Side-chain swaps in a nanobody against a bacterial sulfurtransferase

The binder covers a mostly helical face of a sulfurtransferase from Gammaproteobacteria, together with a short stretch of loop. This surface mixes aromatic side chains with acidic and basic ones. The binder is a nanobody of 114 residues, and both chains are numbered sequentially, without an antibody numbering scheme. All structures and changes in binding described here come from computation, not experiment.

Target sequence: MTADIAFDAYGFLTDPEAWNEEVAQAIAEKLGLGRLTEDHWNIIGYVREHYLKTGAIHPPEEICHRFHLDKRCIWQLFKGPLELWKVAGLPYPGAEAYTYMADMEPPA

Starting binder sequence: QVQLVESGGGLVQVGGSLRLSCVVSGSSFRIFSIGWYRQAPGKRREMVADIQLGLSPEYAGSVKGRFTISRDNAKKTSYLQMNNVKPEDTGVYYCRLFSVGEYWGQGTQVTVSS

Folding the sequences together gives this model.
């Protein structure tokens, strides 16, 4: 854990290389998610790896399907896509991606 | 300080078997994925097999049914069992993991001879 952990005005970690499990758990507590479970960590790792390597932003329903979880799993586990992005320690994704994540409704 | 050490490479005859090992040391952070890549001379490094936490193993089409990846979390070790090897399996095999970031081993040479 470095002393140089910084968040932008939207609450996103500015340097994804400063992220670690303690930072992730601290963000989760601030967002009211409580203790992160194995399902949380599986999804966090998946999202972080794919975004940092390729820039891919996978739709929540696709992620849930891949892990054999309920289609609403991102809302059930993280309260939504923005919260997942923050816990995963990824930087501000740009205005279009941010709006898309913020306005997204859980599937019926 | 995360370190990956591959072992088990060498010379193997066509149709034979070889088992590669990758031992991870240093960090106690969660390993989200661990896998094997290979690079033949003059070719791009390619994925051979990978295990992401919570998901079934994935394999390159060219090795399905012949290679098996496994991981032993207690020993922080990944294994690549290579069965029925072919000349095209020749190359340097690299262990790769993703934890807080991406880490690579030094590579181990596998040479398939007729």
């Amino acid at each position: 854990m470095t002393a140089d952990i910084a968040f932008d005005a939207y609450g996103f970690l500015t340097d994804p290389e400063a992220w670690n499990e303690e930072v992730a758990q601290a963000i989760a507590e601030k967002l009211g998610l409580g203790r992160l479970t194995e399902d949380h960590w599986n999804i966090i790792g998946y999202v972080r790896e794919h975004y940092l390597k390729t820039g891919a932003i996978h739709p929540p329903e696709e992620i849930c399907h891949r892990f054999h979880l309920d289609k609403r799993c991102i809302w059930q586990l993280f309260k939504g896509p923005l919260e997942l992005w923050k816990v995963a320690g990824l930087p501000y994704p740009g205005a279009e991606a941010y709006t898309y994540m913020a306005d997204m409704e859980p599937p019926a | 300080q995360v370190q990956l050490v591959e072992s088990g490479g060498g010379l193997v005859q066509v149709g034979g078997s070889l088992r590669l090992s990758c031992v991870v040391s240093g960090s106690s952070f969660r390993i989200f994925s661990i896998g094997w890549y290979r690079q033949a001379p003059g070719k791009r490094r390619e994925m051979v097999a990978d295990i992401q936490l919570g998901l079934s193993p994935e394999y390159a089409g060219s090795v399905k049914g012949r290679f098996t990846i496994s991981r032993d979390n207690a020993k922080k070790t990944s294994y690549l069992q290579m069965n029925n090897v072919k000349p095209e399996d020749t190359g340097v095999y690299y262990c790769r993991l993703f934890s807080v970031g991406e880490y690579w081993g030094q590579g181990t040479q596998v040479t398939v001879s007729s």

In the starting model, the binder's CDR1 loop meets target residues W19, N20, E21, E38, W41, G45 and E49. CDR2 lies against the target's Y46, E49, R66 and F67, and CDR3 against its N20, R48, E49, L52 and K53. Every swap is made in the binder, and each trial is compared with the current lead, initially the starting design.

Trial 1 makes the swap V100F in CDR3, where valine rests against target N20 and forms a backbone hydrogen bond with target R48. The variant is likely a poorer binder than the current lead and is set aside. Phenylalanine keeps that bond and touches the target's W19, N20 and E21, but binder F29 loses target N20 and binder R30 loses its backbone hydrogen bond to target E21. The larger ring appears to gain its contacts at the expense of CDR1.

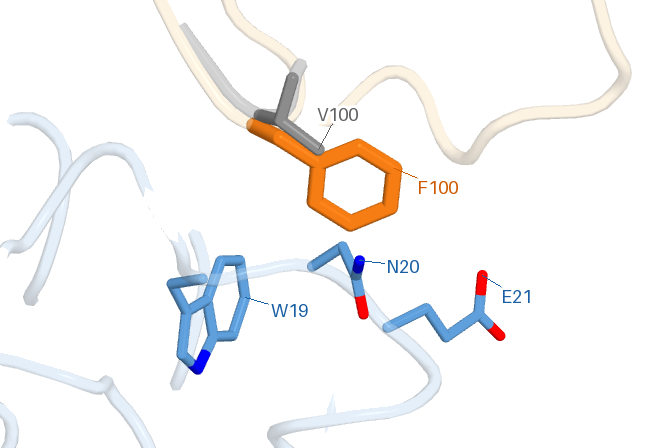
V100F beside target W19, N20 and E21, with the old side chain gray, the new one orange and target residues blue, as in all close-ups. Throughout, dashed lines are the polar contacts of just the one model drawn; the text follows the consensus of the predictions, so the two can differ.

Trial 2 combines F98Y and E102L in CDR3. F98 lies against target R48, E49 and L52, while E102 forms a salt bridge with target K53. As a result of the two swaps, much predicted affinity is lost, and neither is kept. The variant has no reliable placement on the target. The added hydroxyl or the missing negative charge could be responsible.

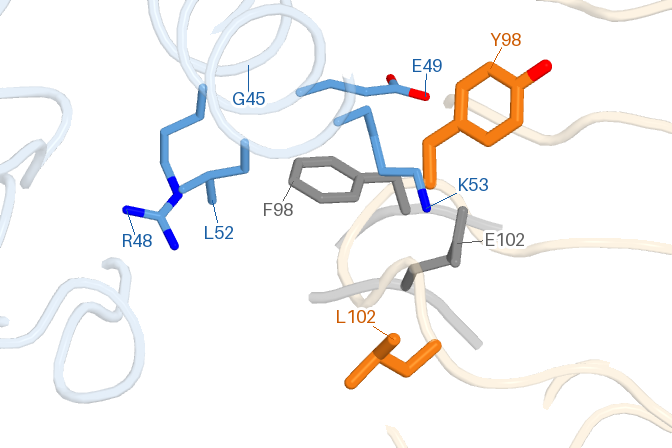
F98Y and E102L near target R48, E49, L52 and K53, with the variant overlaid on the earlier design's pose.

Trial 3 combines Q52H and L53R in CDR2. Q52 touches target Y46 and hydrogen-bonds to target E49, while L53 only grazes target N42 and F67. If this pair is tested, it is expected to come out ahead, and it becomes the current lead. Histidine stays against Y46 and hydrogen-bonds to its backbone. Arginine forms a salt bridge with target E38 and a hydrogen bond with N42. A long, positive side chain plausibly suits this polar patch better than leucine, although the trial cannot divide the credit between the swaps.

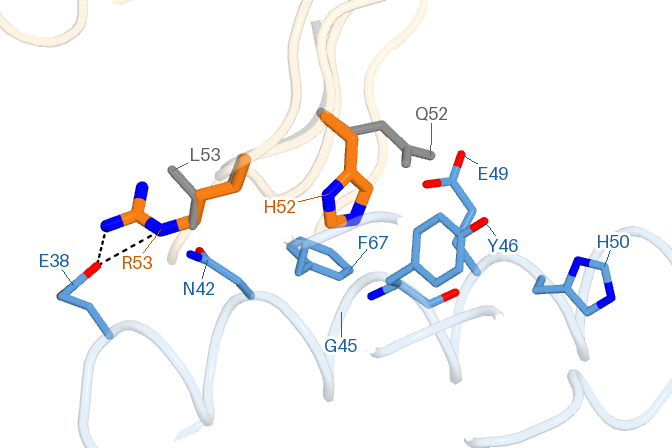
Q52H and L53R among target E38, N42, Y46, E49 and F67.

Trial 4 pairs F98R with V100I. In the current lead, F98 covers target R48, E49 and L52, and V100 touches target W19 and N20, with its backbone bonded to R48. The variant is likely a much poorer binder and is dropped. Its position on the target is uncertain. Arginine might be repelled by target R48 and K53, or isoleucine might crowd the loop, but neither effect is isolated.

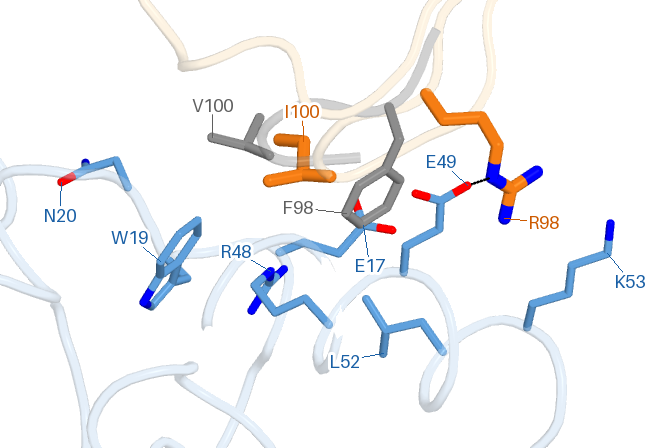
V100I and F98R near target W19, N20, R48, E49 and L52.

Trial 5 makes F32Y in CDR1, where phenylalanine sits against target W19, W41 and G45. The swap is predicted to cost a large amount of affinity, so F32 stays. No dependable complex emerges. Because the only addition is a hydroxyl, the site between the tryptophans and the glycine probably has little room for an extra atom, or no partner for a polar one.

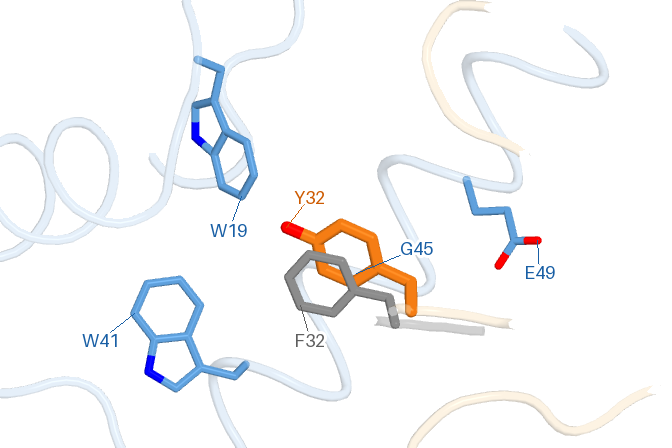
F32Y with target W19, W41, G45 and E49.

Trial 6 combines R53Y and F98Y. Binder R53 bonds to target E38 and N42, and F98 rests against target R48, E49 and L52. If tested, this variant is expected to fall far behind the current lead, which is retained. The model cannot place it with confidence. Tyrosine at 53 cannot form a salt bridge, but the swap at 98 may contribute as well.

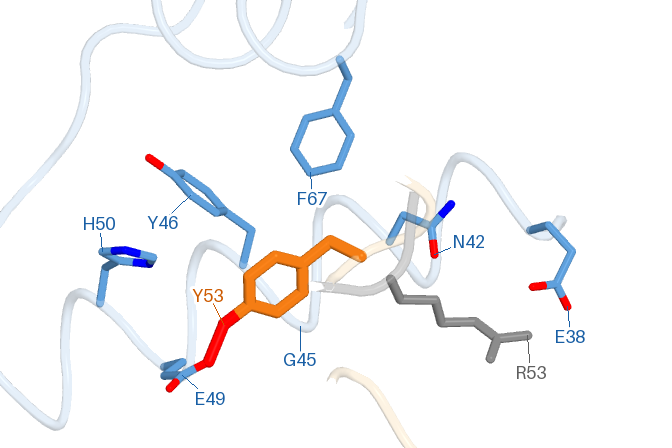
R53Y near target E38, N42, Y46 and F67.

Trial 7 makes R53K alone, replacing the arginine that pairs with target E38 and hydrogen-bonds to target N42. The variant is likely a far weaker binder than the current lead, and arginine is kept. Lysine only brushes target N42 and F67 and forms neither bond. Positive charge alone therefore seems insufficient. Arginine's longer reach and broad guanidinium group probably allow it to engage E38 and N42 together.

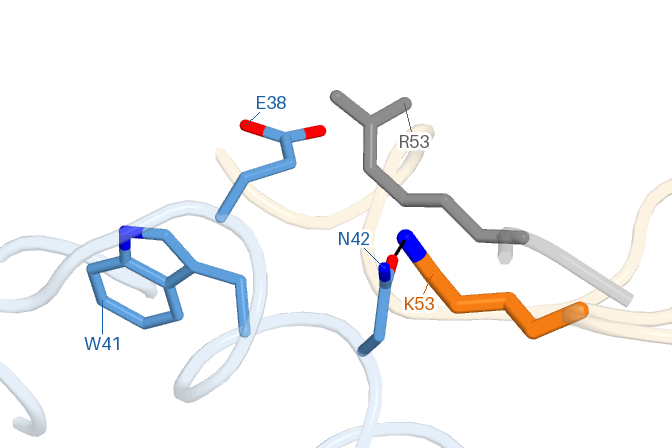
R53K beside target E38, W41 and N42.

Trial 8 makes H52F, at the histidine that touches target Y46 and hydrogen-bonds to its backbone. Predicted affinity is neither clearly gained nor lost, and the current lead keeps H52. Phenylalanine gives up the hydrogen bond but lies against target G45, Y46 and F67. Broader nonpolar contact may offset the missing bond, which suggests that either ring can serve here.

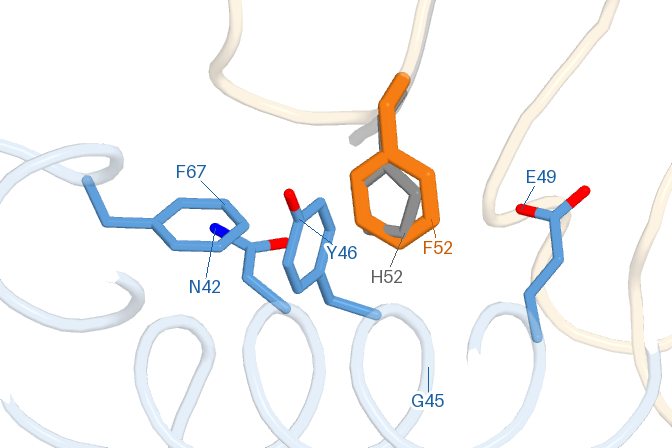
H52F among target N42, G45, Y46 and F67.

Trial 9 combines H52R and L55I in CDR2. H52 engages target Y46, and L55 nestles against target Y46, R66 and F67. This pair should come out far behind the current lead, according to the prediction, and is not carried forward. No trustworthy binding arrangement is found. Arginine removes a compact ring and isoleucine moves a branch next to the backbone, and either change could spoil the fit around Y46.

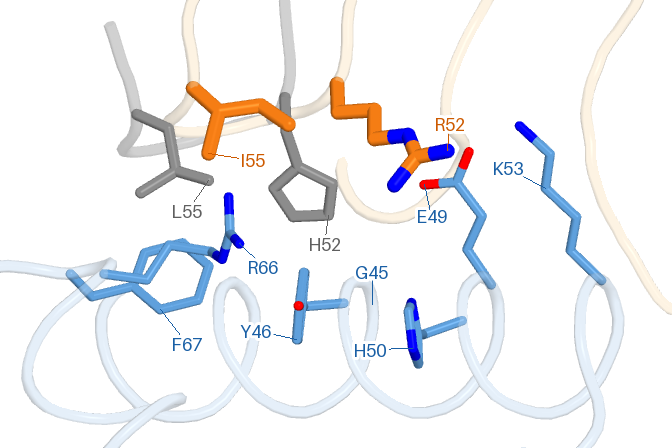
H52R and L55I near target G45, Y46, R66 and F67.

Trial 10 makes F29H in CDR1, where phenylalanine now has only marginal contact with target E21. The variant is likely a better binder and becomes the current lead. Histidine lies against E21 and hydrogen-bonds to it, while binder R30 exchanges its salt bridge with E21 for packing contact. Binder H52 also gains contact with target G45 and a hydrogen bond to the backbone of target N42. A ring that can donate a hydrogen bond probably suits the glutamate better than a nonpolar one.

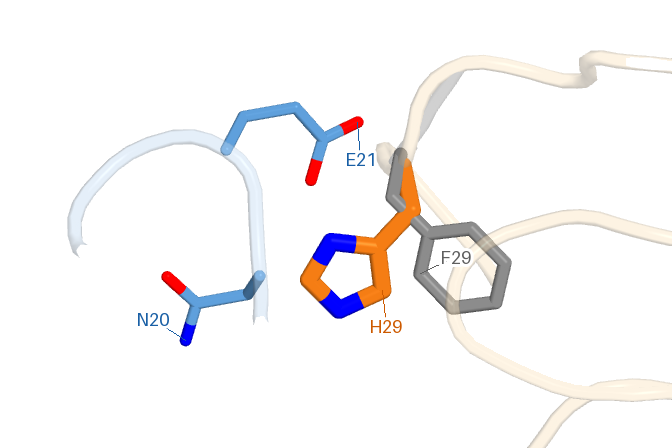
F29H beside target N20 and E21.

Trial 11 combines F32M and F98Y. F32 contacts target W19, W41 and G45, and F98 contacts target R48, E49 and L52. Together the swaps bring a large loss of predicted affinity, and both phenylalanines stay. Methionine touches only G45. Tyrosine hydrogen-bonds to R48 and touches E49 but no longer covers L52. Binder H29 loses its hydrogen bond to target E21, while binder R30 regains its salt bridge there. The new polar contacts apparently fail to repay the lost packing, though neither swap can be blamed alone.

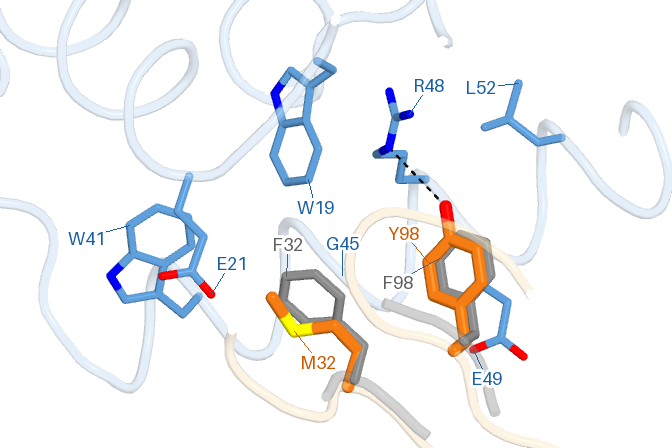
F98Y and F32M with target W19, W41, G45, R48, E49 and L52.

Trial 12 makes R30M in CDR1. R30 lies along target E21 and W41, bonds to E21 through its backbone and forms a salt bridge with target E38. If tested, the variant is expected to come out ahead, and it becomes the current lead. Methionine keeps the packing and the backbone bond but gives up the salt bridge, so the contacts alone do not explain the gain. Possibly an uncharged chain suits W41 better, with binder R53 already supplying a partner for E38.

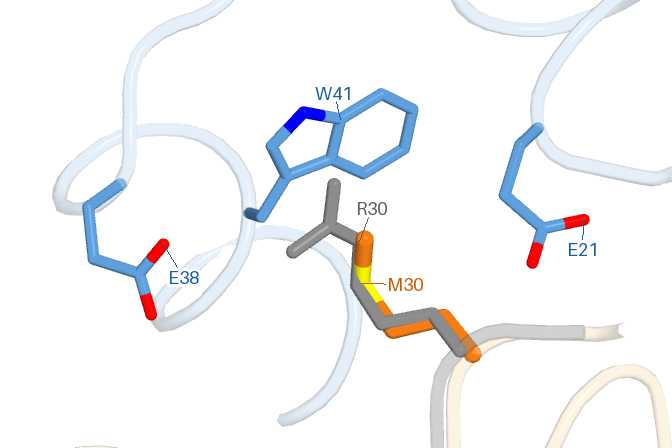
R30M with target E21, E38 and W41.

Trial 13 makes M30Y, replacing the methionine that rests against target E21 and W41. The variant is likely a much poorer binder than the current lead, so M30 remains. It yields no convincing complex. Arginine and methionine both offer a slender, flexible chain, and a broad, rigid ring may not fit the same space.

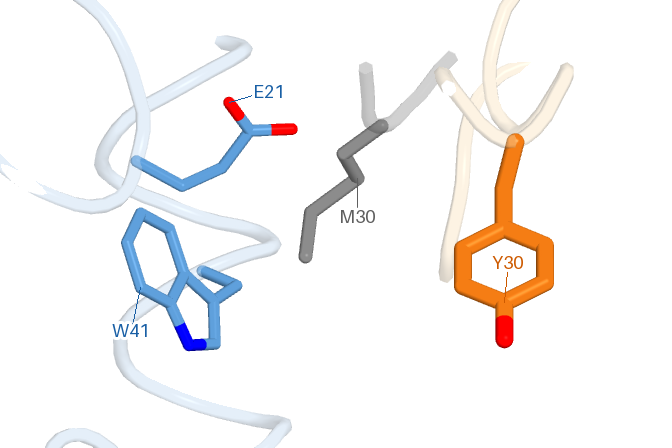
M30Y near target E21 and W41, with the variant overlaid on the earlier design's pose.

Trial 14 pairs L55F with F98H. L55 touches target Y46, R66 and F67, and F98 touches target R48, E49 and L52. Computed affinity falls sharply as a result, and both swaps are discarded. The binding geometry is too uncertain to show new contacts. Extra bulk at 55 and a smaller, more polar ring at 98 are both plausible causes.

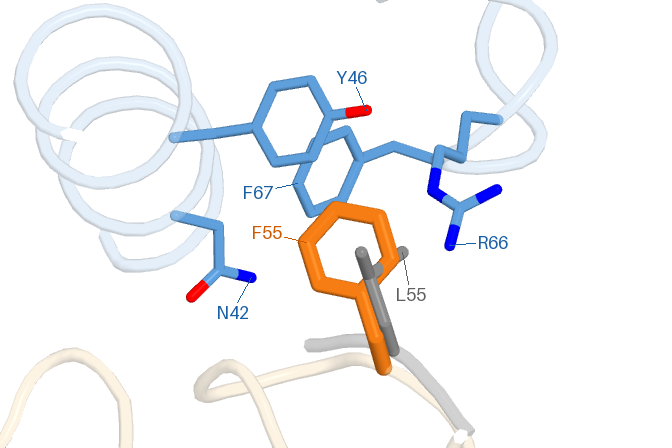
L55F near target N42, Y46, R66 and F67, with the variant overlaid on the earlier design's pose.

Trial 15 makes G54Y in CDR2, where glycine sits at the fringe of target N42 and F67. The variant is expected to finish far behind the current lead, and glycine is retained. Tyrosine rests against N42, but binder H52 loses its hydrogen bond to the backbone of target Y46, and binder V100 loses contact with target W19. The loop may need glycine's flexibility, or the ring may push the binder out of position.

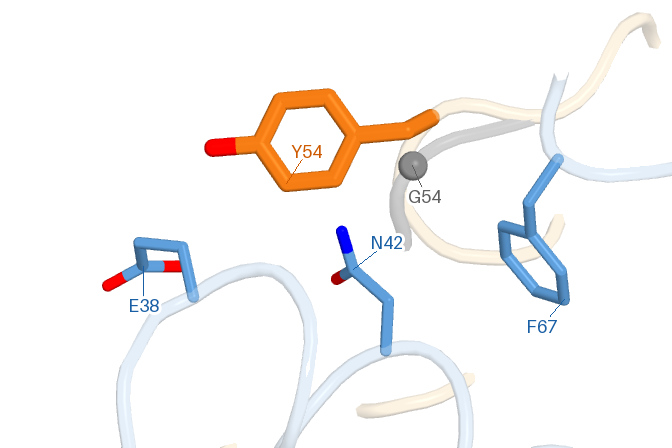
G54Y beside target E38, N42 and F67.

Trial 16 makes R53L, restoring the starting residue in place of the arginine that bonds to target E38 and N42. The variant is likely a far poorer binder than the current lead, and R53 stays. Leucine holds no lasting contact with the target, and the binder shifts. Binder E58 loses a salt bridge with target R66, and binder F98 loses target L52. Arginine thus appears to anchor the whole arrangement, which suggests that it contributed to the gain in trial 3.

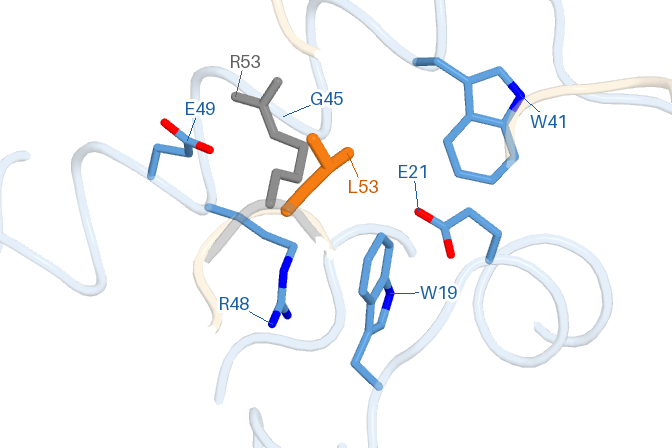
R53L with target W19, E21, W41, G45, R48 and E49, with the earlier binder overlaid on the variant's pose.

The best design overall is the lead from trial 12, which carries F29H, R30M, Q52H and L53R. It is predicted to bind far better than the starting design, and its interface is modelled with confidence.

Final binder sequence: QVQLVESGGGLVQVGGSLRLSCVVSGSSHMIFSIGWYRQAPGKRREMVADIHRGLSPEYAGSVKGRFTISRDNAKKTSYLQMNNVKPEDTGVYYCRLFSVGEYWGQGTQVTVSS

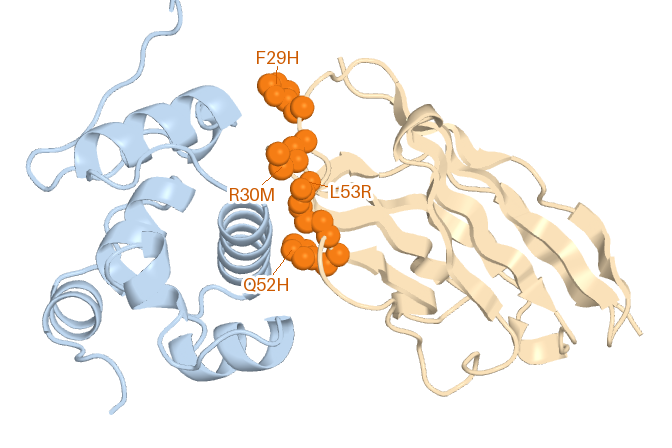
The final complex, with the target pale blue, the binder pale orange and the side chains that differ from the start as orange spheres.

The predictions favor a binder that gives the target's glutamates well-placed polar partners and covers its aromatic residues closely. Binder position 53 favors arginine, which spans target E38 and N42 where lysine and leucine do not. Position 29 favors histidine, hydrogen-bonded to target E21. Position 30 favors a flexible, uncharged methionine along target W41, and position 32 a phenylalanine against target W19, W41 and G45. At 52, histidine and phenylalanine serve about equally beside target Y46.

The favored design also keeps L55 against target Y46, R66 and F67, and F98 across target R48, E49 and L52. Every variant altered at these positions fares much worse in the predictions, but each carries a second swap, so the evidence is indirect. Binder S33 and R96 bond to target E49, Y37 to target K53 and E58 to target R66, although no trial probes these positions. The predictions argue against tyrosine at 30, 32 or 54 and against phenylalanine in place of valine at 100. More generally, they disfavor bulk that adds a local contact while disturbing others across the interface.